# Substitutions in an antibody against a YdeI/OmpD-associated protein

The target is a YdeI/OmpD-associated family protein from Lactobacillaceae.

Target sequence: MSTAPLSSFEKNIPAVTELLAVDAELQTFFVALTPGYQREWARFIFGTKAQATKERHIEVMKTVFRAGYKSKRAYDSRPDK

The site spans two stretches of helix and loop: A24 to Y37, which includes acidic E25, and F65 to P79, which includes basic K70 and R73.

The binder is an antibody Fv, numbered sequentially along each chain.

Starting design: VH: QVQLQESGPGLVKPSETLSLTCTVSGFSIRNRSWHWVRQAPGKGLEWLGVIDQDEIANYNTPFTSRLTISVDTSKNQFSLKLSSVTAADTAVYYCAREFYLYLDHWGQGTLVTVSS VL: EIVLTQSPDFQSVTPKEKVTITCRASQSVLIPLHWYQQKPDQSPKLLIKHASKLESGIPSRFSGSGSGTDFTLTINSLEAEDAATYYCQQLHPNRLTFGQGTKLEIK

Predicted complex (target, then binder):
Amino acid sequence: MSTAPLSSFEKNIPAVTELLAVDAELQTFFVALTPGYQREWARFIFGTKAQATKERHIEVMKTVFRAGYKSKRAYDSRPDK
Amino acid sequence: QVQLQESGPGLVKPSETLSLTCTVSGFSIRNRSWHWVRQAPGKGLEWLGVIDQDEIANYNTPFTSRLTISVDTSKNQFSLKLSSVTAADTAVYYCAREFYLYLDHWGQGTLVTVSS
Amino acid sequence: EIVLTQSPDFQSVTPKEKVTITCRASQSVLIPLHWYQQKPDQSPKLLIKHASKLESGIPSRFSGSGSGTDFTLTINSLEAEDAATYYCQQLHPNRLTFGQGTKLEIK
């Protein structure tokens, strides 16, 4: 996980939105999140160095959103896992 | 089947705190976001606030100073407290479940009257 | 804040008529709009999600359309049981809002 503060990832939020453009429902879900959640996801994706890791994190984000969770921590702690 | 049921006192005196609980059955409260919505007699729906899967609450602007929404995961319940009530707070109060930005399940509603 | 304005506020309707209700957003919305039906003394019920997608169990006479600022709910052949109040809803970041409602009554 990146050591940079969440605020430094504010600038990456538009890029996350654009990554989701091919799936309008997922993009809409992300846009409706609070800025706090949006920064957390931006850090999760853009706070990694390796492109392969970044791509895996994008797919994790999509999986979490498809399950209806706003954060990875809520998804990971879901009762049915 | 997912079921939501509001409970609490039907009569509250002016200046006191309105307290309601929504009991969720058939579904874990930890899996979604939960809303309070009210409807004054003969009026439309008014959104009060939401609490999400991380127990982070967001409130409609007029209520930010008076409203608290909280969760008790051990009882599978979430609650509303609205302080300093007046007759304008008389309404049917609904709890509802959010999925994908819409409210897919609603409680039956409970009427709360604010009167001396 | 996004204001949702419905038209009409009230309409007397005849069974088997086609009825159209509109919802206009005060600014263009990327977030989909949803529709609810509320019969007298009942809780609201989700009818249409994401502007045009019917909720499970809702009769096919109901349909929704629109994008941007202008959305419509259509009842293609009204039945007496459709007499109710209808609300549009959107979730703007940090805030959920409802339209003021449209009441349909049978003539």

Each mutant is compared with the incumbent, the best design so far. All structures and outcomes are model predictions, and none has been tested experimentally.

## Heavy-chain S33D

By the model's reckoning, this mutant binds more weakly than the incumbent. In CDR-H1, serine's hydrogen bond to target K70 becomes a salt bridge. That looks attractive, but heavy-chain E98 already pairs with this lysine, so a second acid may not repay the cost of shedding its water.

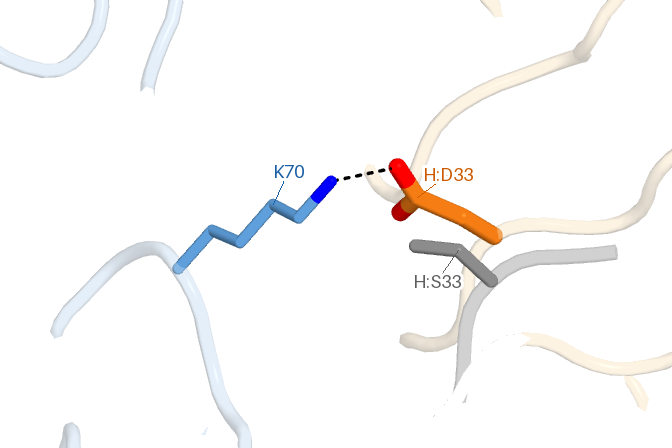
Heavy-chain S33D beside target K70, with the old side chain gray, the new one orange and the target blue. Throughout, dashed lines are the polar contacts of just the one model drawn; only those that persist from model to model count as bonds in the text.

## Heavy-chain N31Y

Predicted affinity roughly matches the incumbent's. Both side chains rest against target Y69 and P79, and tyrosine trades a hydrogen bond to Y69 for one to the P79 backbone. The exchange appears even, and asparagine stays in CDR-H1.

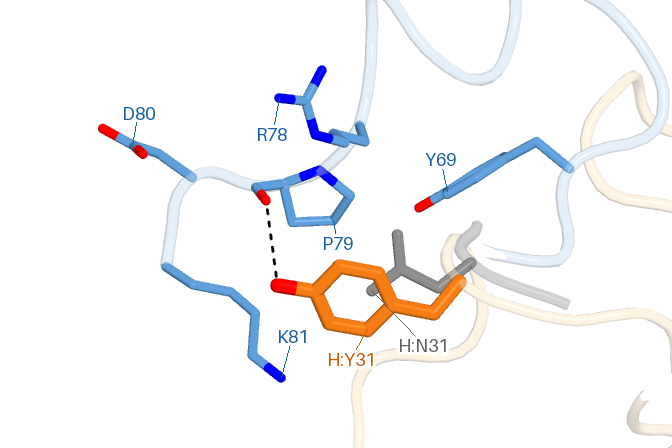
Heavy-chain N31Y with target Y69 and P79.

## Heavy-chain Y100R

This mutant is predicted to engage the target more strongly and becomes the incumbent. In CDR-H3, tyrosine lies against target F29, F65 and R66 and hydrogen-bonds to the F65 backbone. Arginine gives up F65, keeps the other packing and forms a salt bridge with target E25. Its long stem and charged tip probably suit a hydrophobic patch bordered by an acid.

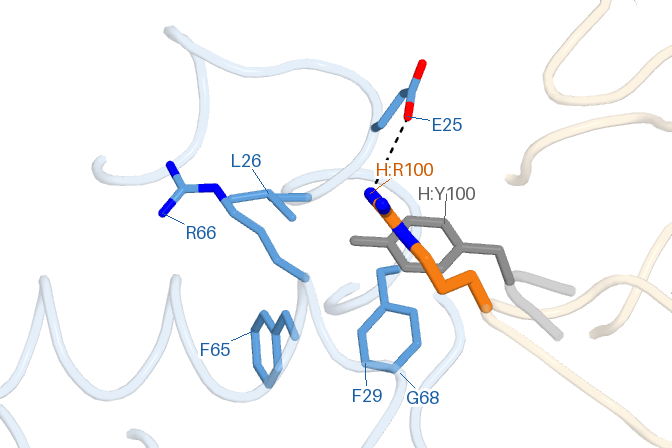
Heavy-chain Y100R with target E25, F29, F65 and R66.

## Heavy-chain D54Y

Modelled engagement weakens, so aspartate stays. From CDR-H2 it hydrogen-bonds to target Y37 and forms a salt bridge with target R73. Tyrosine leans on Y37 and hydrogen-bonds to target S71 and R73, but offers no charge. The lost ion pair is a likely cause, along with disturbed contacts at neighbouring heavy-chain Q53.

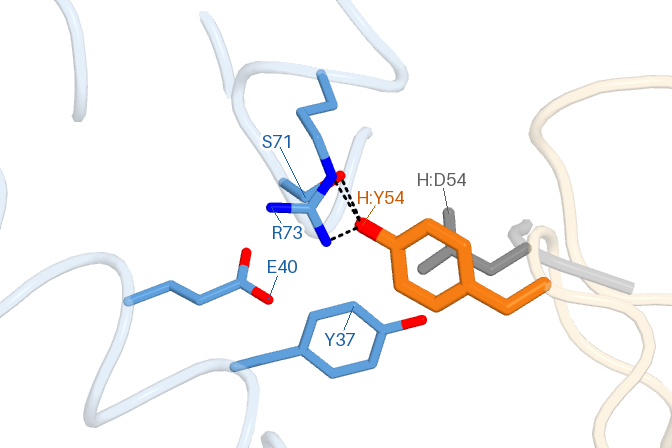
Heavy-chain D54Y with target Y37, S71 and R73.

## Heavy-chain Q53K

The prediction here is far worse binding. Glutamine, in CDR-H2, hydrogen-bonds to the target backbone at G68 and K70 and nestles against Y69 and K70. Lysine abandons these contacts and sits near positively charged target R73, while heavy-chain D54 loses its bond to target Y37. Lost hydrogen bonds and charge repulsion probably compound each other.

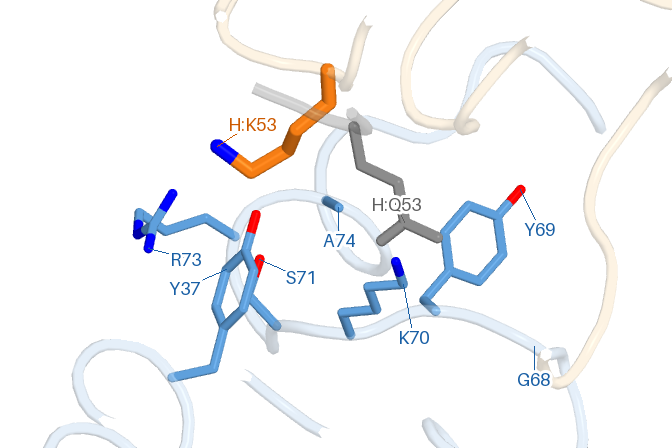
Heavy-chain Q53K with target G68, Y69, K70 and R73.

## Light-chain P93N

The model rates this mutant a stronger binder, and it becomes the incumbent, retaining heavy-chain Y100R. Proline in CDR-L3 touches target A32 and L33, whereas asparagine makes a backbone-to-backbone hydrogen bond with A32. Proline has no backbone NH, so supplying one may be what matters. Light-chain N94 also gains contacts with target T34 and K70, although light-chain I31 leaves target A32.

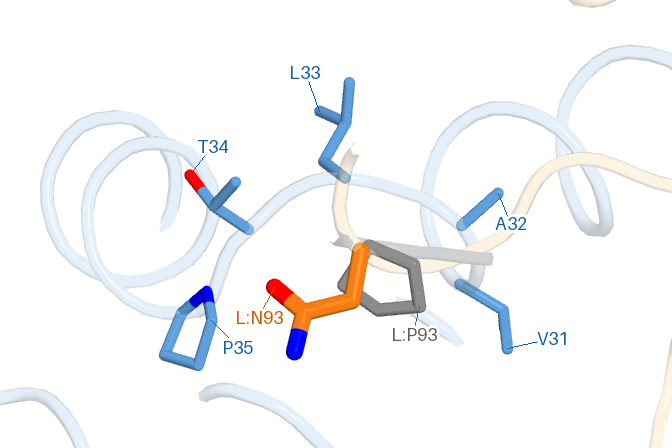
Light-chain P93N with target A32, L33 and T34.

## Heavy-chain N31Y, revisited

Computed affinity is level with that of the updated incumbent. Asparagine now hydrogen-bonds to target A74 and S77. Tyrosine instead lies along target R78 and P79 and bonds to the backbone of P79 and K81, apparently a comparable arrangement.

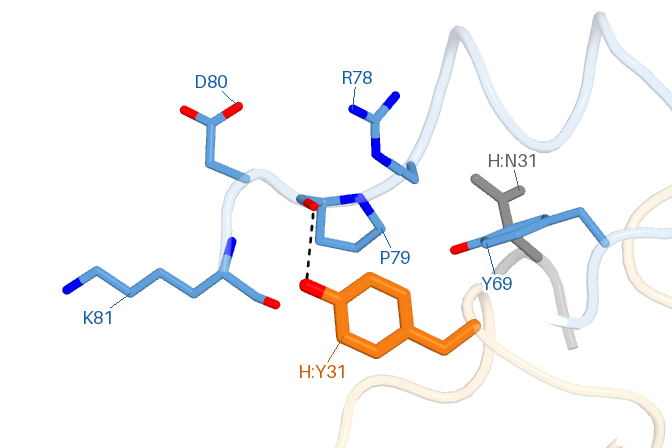
Heavy-chain N31Y with target R78, P79 and K81, the old binder overlaid on the new pose.

## Heavy-chain R30K

This mutant is expected to engage about as strongly as the incumbent. Arginine in CDR-H1 rests on target P79, while the shorter lysine only grazes target S77 and P79. That packing seems to contribute little.

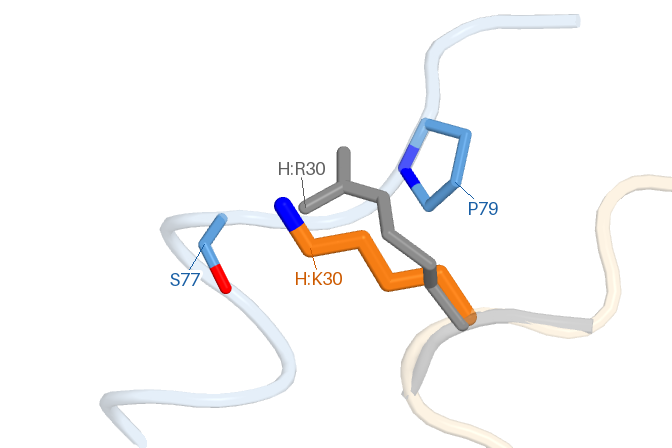
Heavy-chain R30K with target S77 and P79.

## Light-chain P32G

Predicted engagement strengthens, and the substitution is carried forward. Proline in CDR-L1 presses against target T28, which glycine scarcely reaches. However, light-chain L30 and heavy-chain L101 now settle against that threonine, and heavy-chain S33 regains its hydrogen bond to target K70. Removing a rigid ring may let the surrounding residues fit more closely.

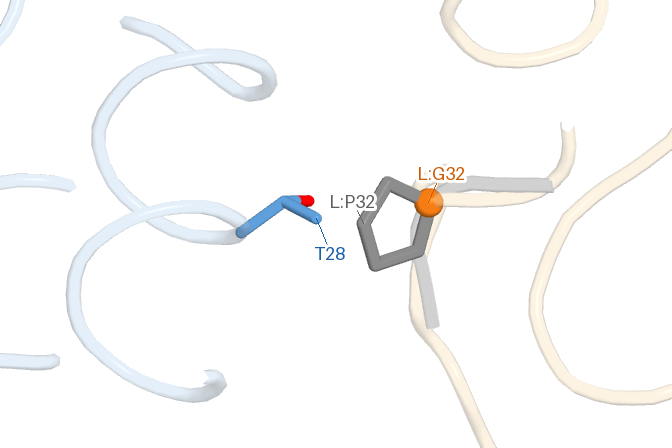
Light-chain P32G beside target T28.

## Heavy-chain N31L

The model's call is no real difference. Leucine cannot make asparagine's side-chain hydrogen bonds to target A74 and S77, but it fits against target Y69, S77 and P79. Nonpolar contact may compensate, particularly if water can satisfy the abandoned polar groups.

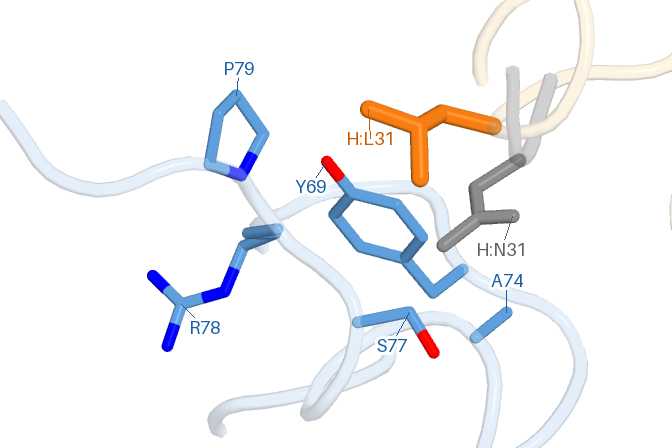
Heavy-chain N31L with target Y69, A74, S77 and P79.

## Light-chain L30S

By the model's estimate, this mutant binds about as well as the incumbent. Leucine in CDR-L1 covers target Q27, T28 and V31, while serine reaches only T28. Light-chain H92 picks up target V31, which may offset the loss.

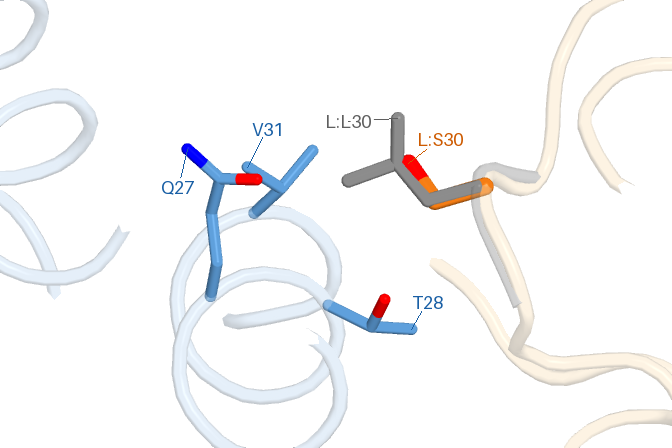
Light-chain L30S with target Q27, T28 and V31.

## Heavy-chain S28Y

Predicted affinity is essentially unchanged. Serine in CDR-H1 touches target P79, and tyrosine extends to target K81 as well. Chain ends are often mobile, so contact with this terminal lysine may be worth little.

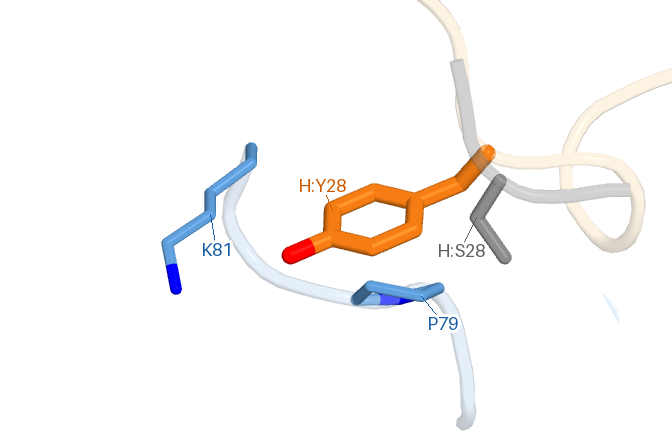
Heavy-chain S28Y with target P79 and K81.

## Light-chain N93Y

In the model, this mutant engages about as strongly as the incumbent. Tyrosine preserves the backbone hydrogen bond with target A32 and adds packing against target L33, T34 and P35. The extra contact brings no evident benefit, suggesting that the backbone does the work.

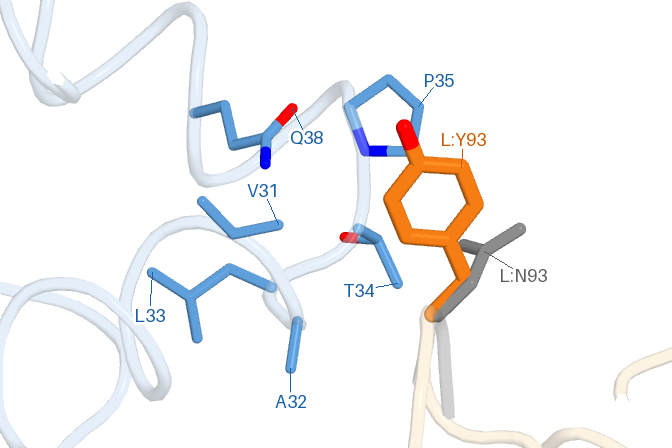
Light-chain N93Y with target A32, L33, T34 and P35.

## Light-chain N93L

Computed engagement holds steady. Leucine also keeps the backbone bond with target A32. Amide, aromatic and aliphatic side chains all fare alike here, supporting the inference that the earlier gain comes from removing proline.

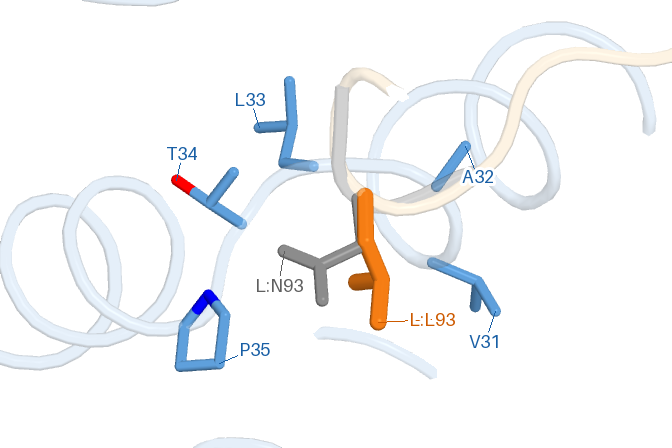
Light-chain N93L with target V31 through P35.

## Light-chain H92L

The prediction is a tie with the incumbent. Histidine and leucine both sit against target A32 from CDR-L3. Alanine's methyl group offers only nonpolar contact, which either residue can presumably supply.

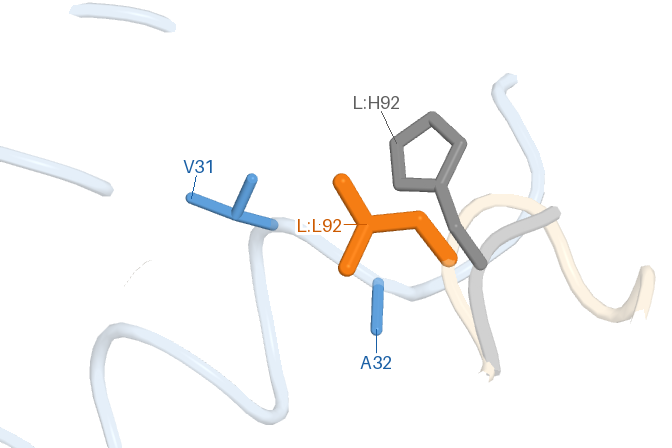
Light-chain H92L with target V31 and A32.

## Heavy-chain N31W

The model judges this mutant about as good a binder as the incumbent. Tryptophan lies against target A74 and S77, without asparagine's hydrogen bonds or its packing on target Y69 and P79. The contacts do not readily explain why these losses are tolerated.

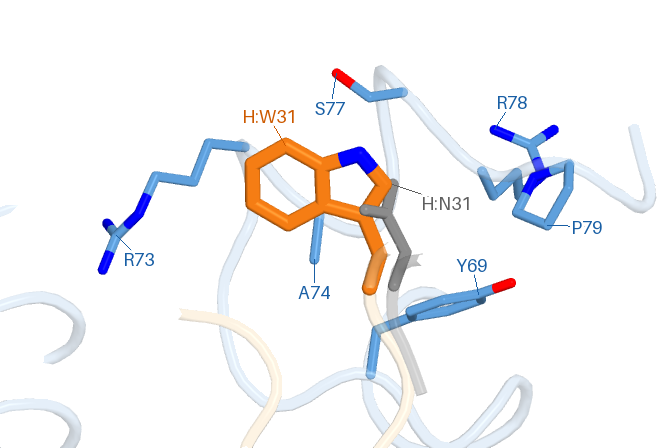
Heavy-chain N31W with target Y69, A74, S77 and P79.

## Light-chain H92I

Expected affinity stays near the incumbent's, so histidine remains. Isoleucine maintains the contact with target A32, as leucine does, suggesting that the imidazole ring is dispensable.

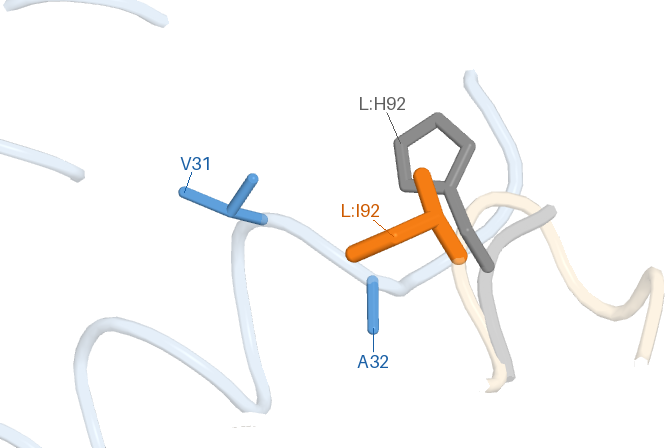
Light-chain H92I with target V31 and A32.

## Heavy-chain Y100R with light-chain P32G and P93N

The best design combines these three substitutions. It is predicted to bind far better than the start, and its interface is modelled with confidence.

Final design: VH: QVQLQESGPGLVKPSETLSLTCTVSGFSIRNRSWHWVRQAPGKGLEWLGVIDQDEIANYNTPFTSRLTISVDTSKNQFSLKLSSVTAADTAVYYCAREFRLYLDHWGQGTLVTVSS VL: EIVLTQSPDFQSVTPKEKVTITCRASQSVLIGLHWYQQKPDQSPKLLIKHASKLESGIPSRFSGSGSGTDFTLTINSLEAEDAATYYCQQLHNNRLTFGQGTKLEIK

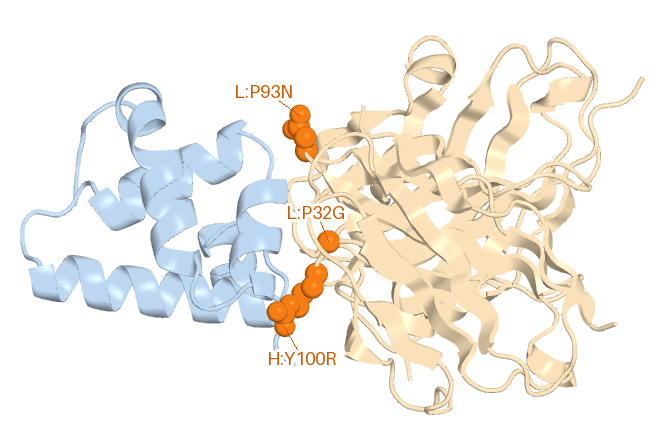
The final complex, with the target pale blue, the binder pale orange and side chains that differ from the start as orange spheres.

## What this target wants from a binder

The predictions favor charges matched to their local partners: arginine at heavy-chain 100 for target E25, and aspartate at heavy-chain 54 for target R73. They also favor glutamine at heavy-chain 53, whose neutral amide can bond to the target backbone, and small, neutral serine at heavy-chain 33. Salt bridges from heavy-chain E98 to target K70 and from light-chain K53 to target E25 also appear in the final model, as does heavy-chain L101 against target T28, F29 and A32, but no mutant tests them.

Along the target helix bearing T28 and A32, the binder's backbone seems to matter more than side-chain bulk. The model prefers glycine to proline at light-chain 32, and a residue with a backbone NH at light-chain 93. Heavy-chain 28, 30 and 31 and light-chain 30 and 92 accept the substitutions tried without clear gain.

The predictions argue against those two prolines, a second acid beside target K70, and an aromatic replacement for the acid that pairs with target R73. Above all, they disfavor lysine at heavy-chain 53, which gives up hydrogen bonds to the target backbone and brings like charges together.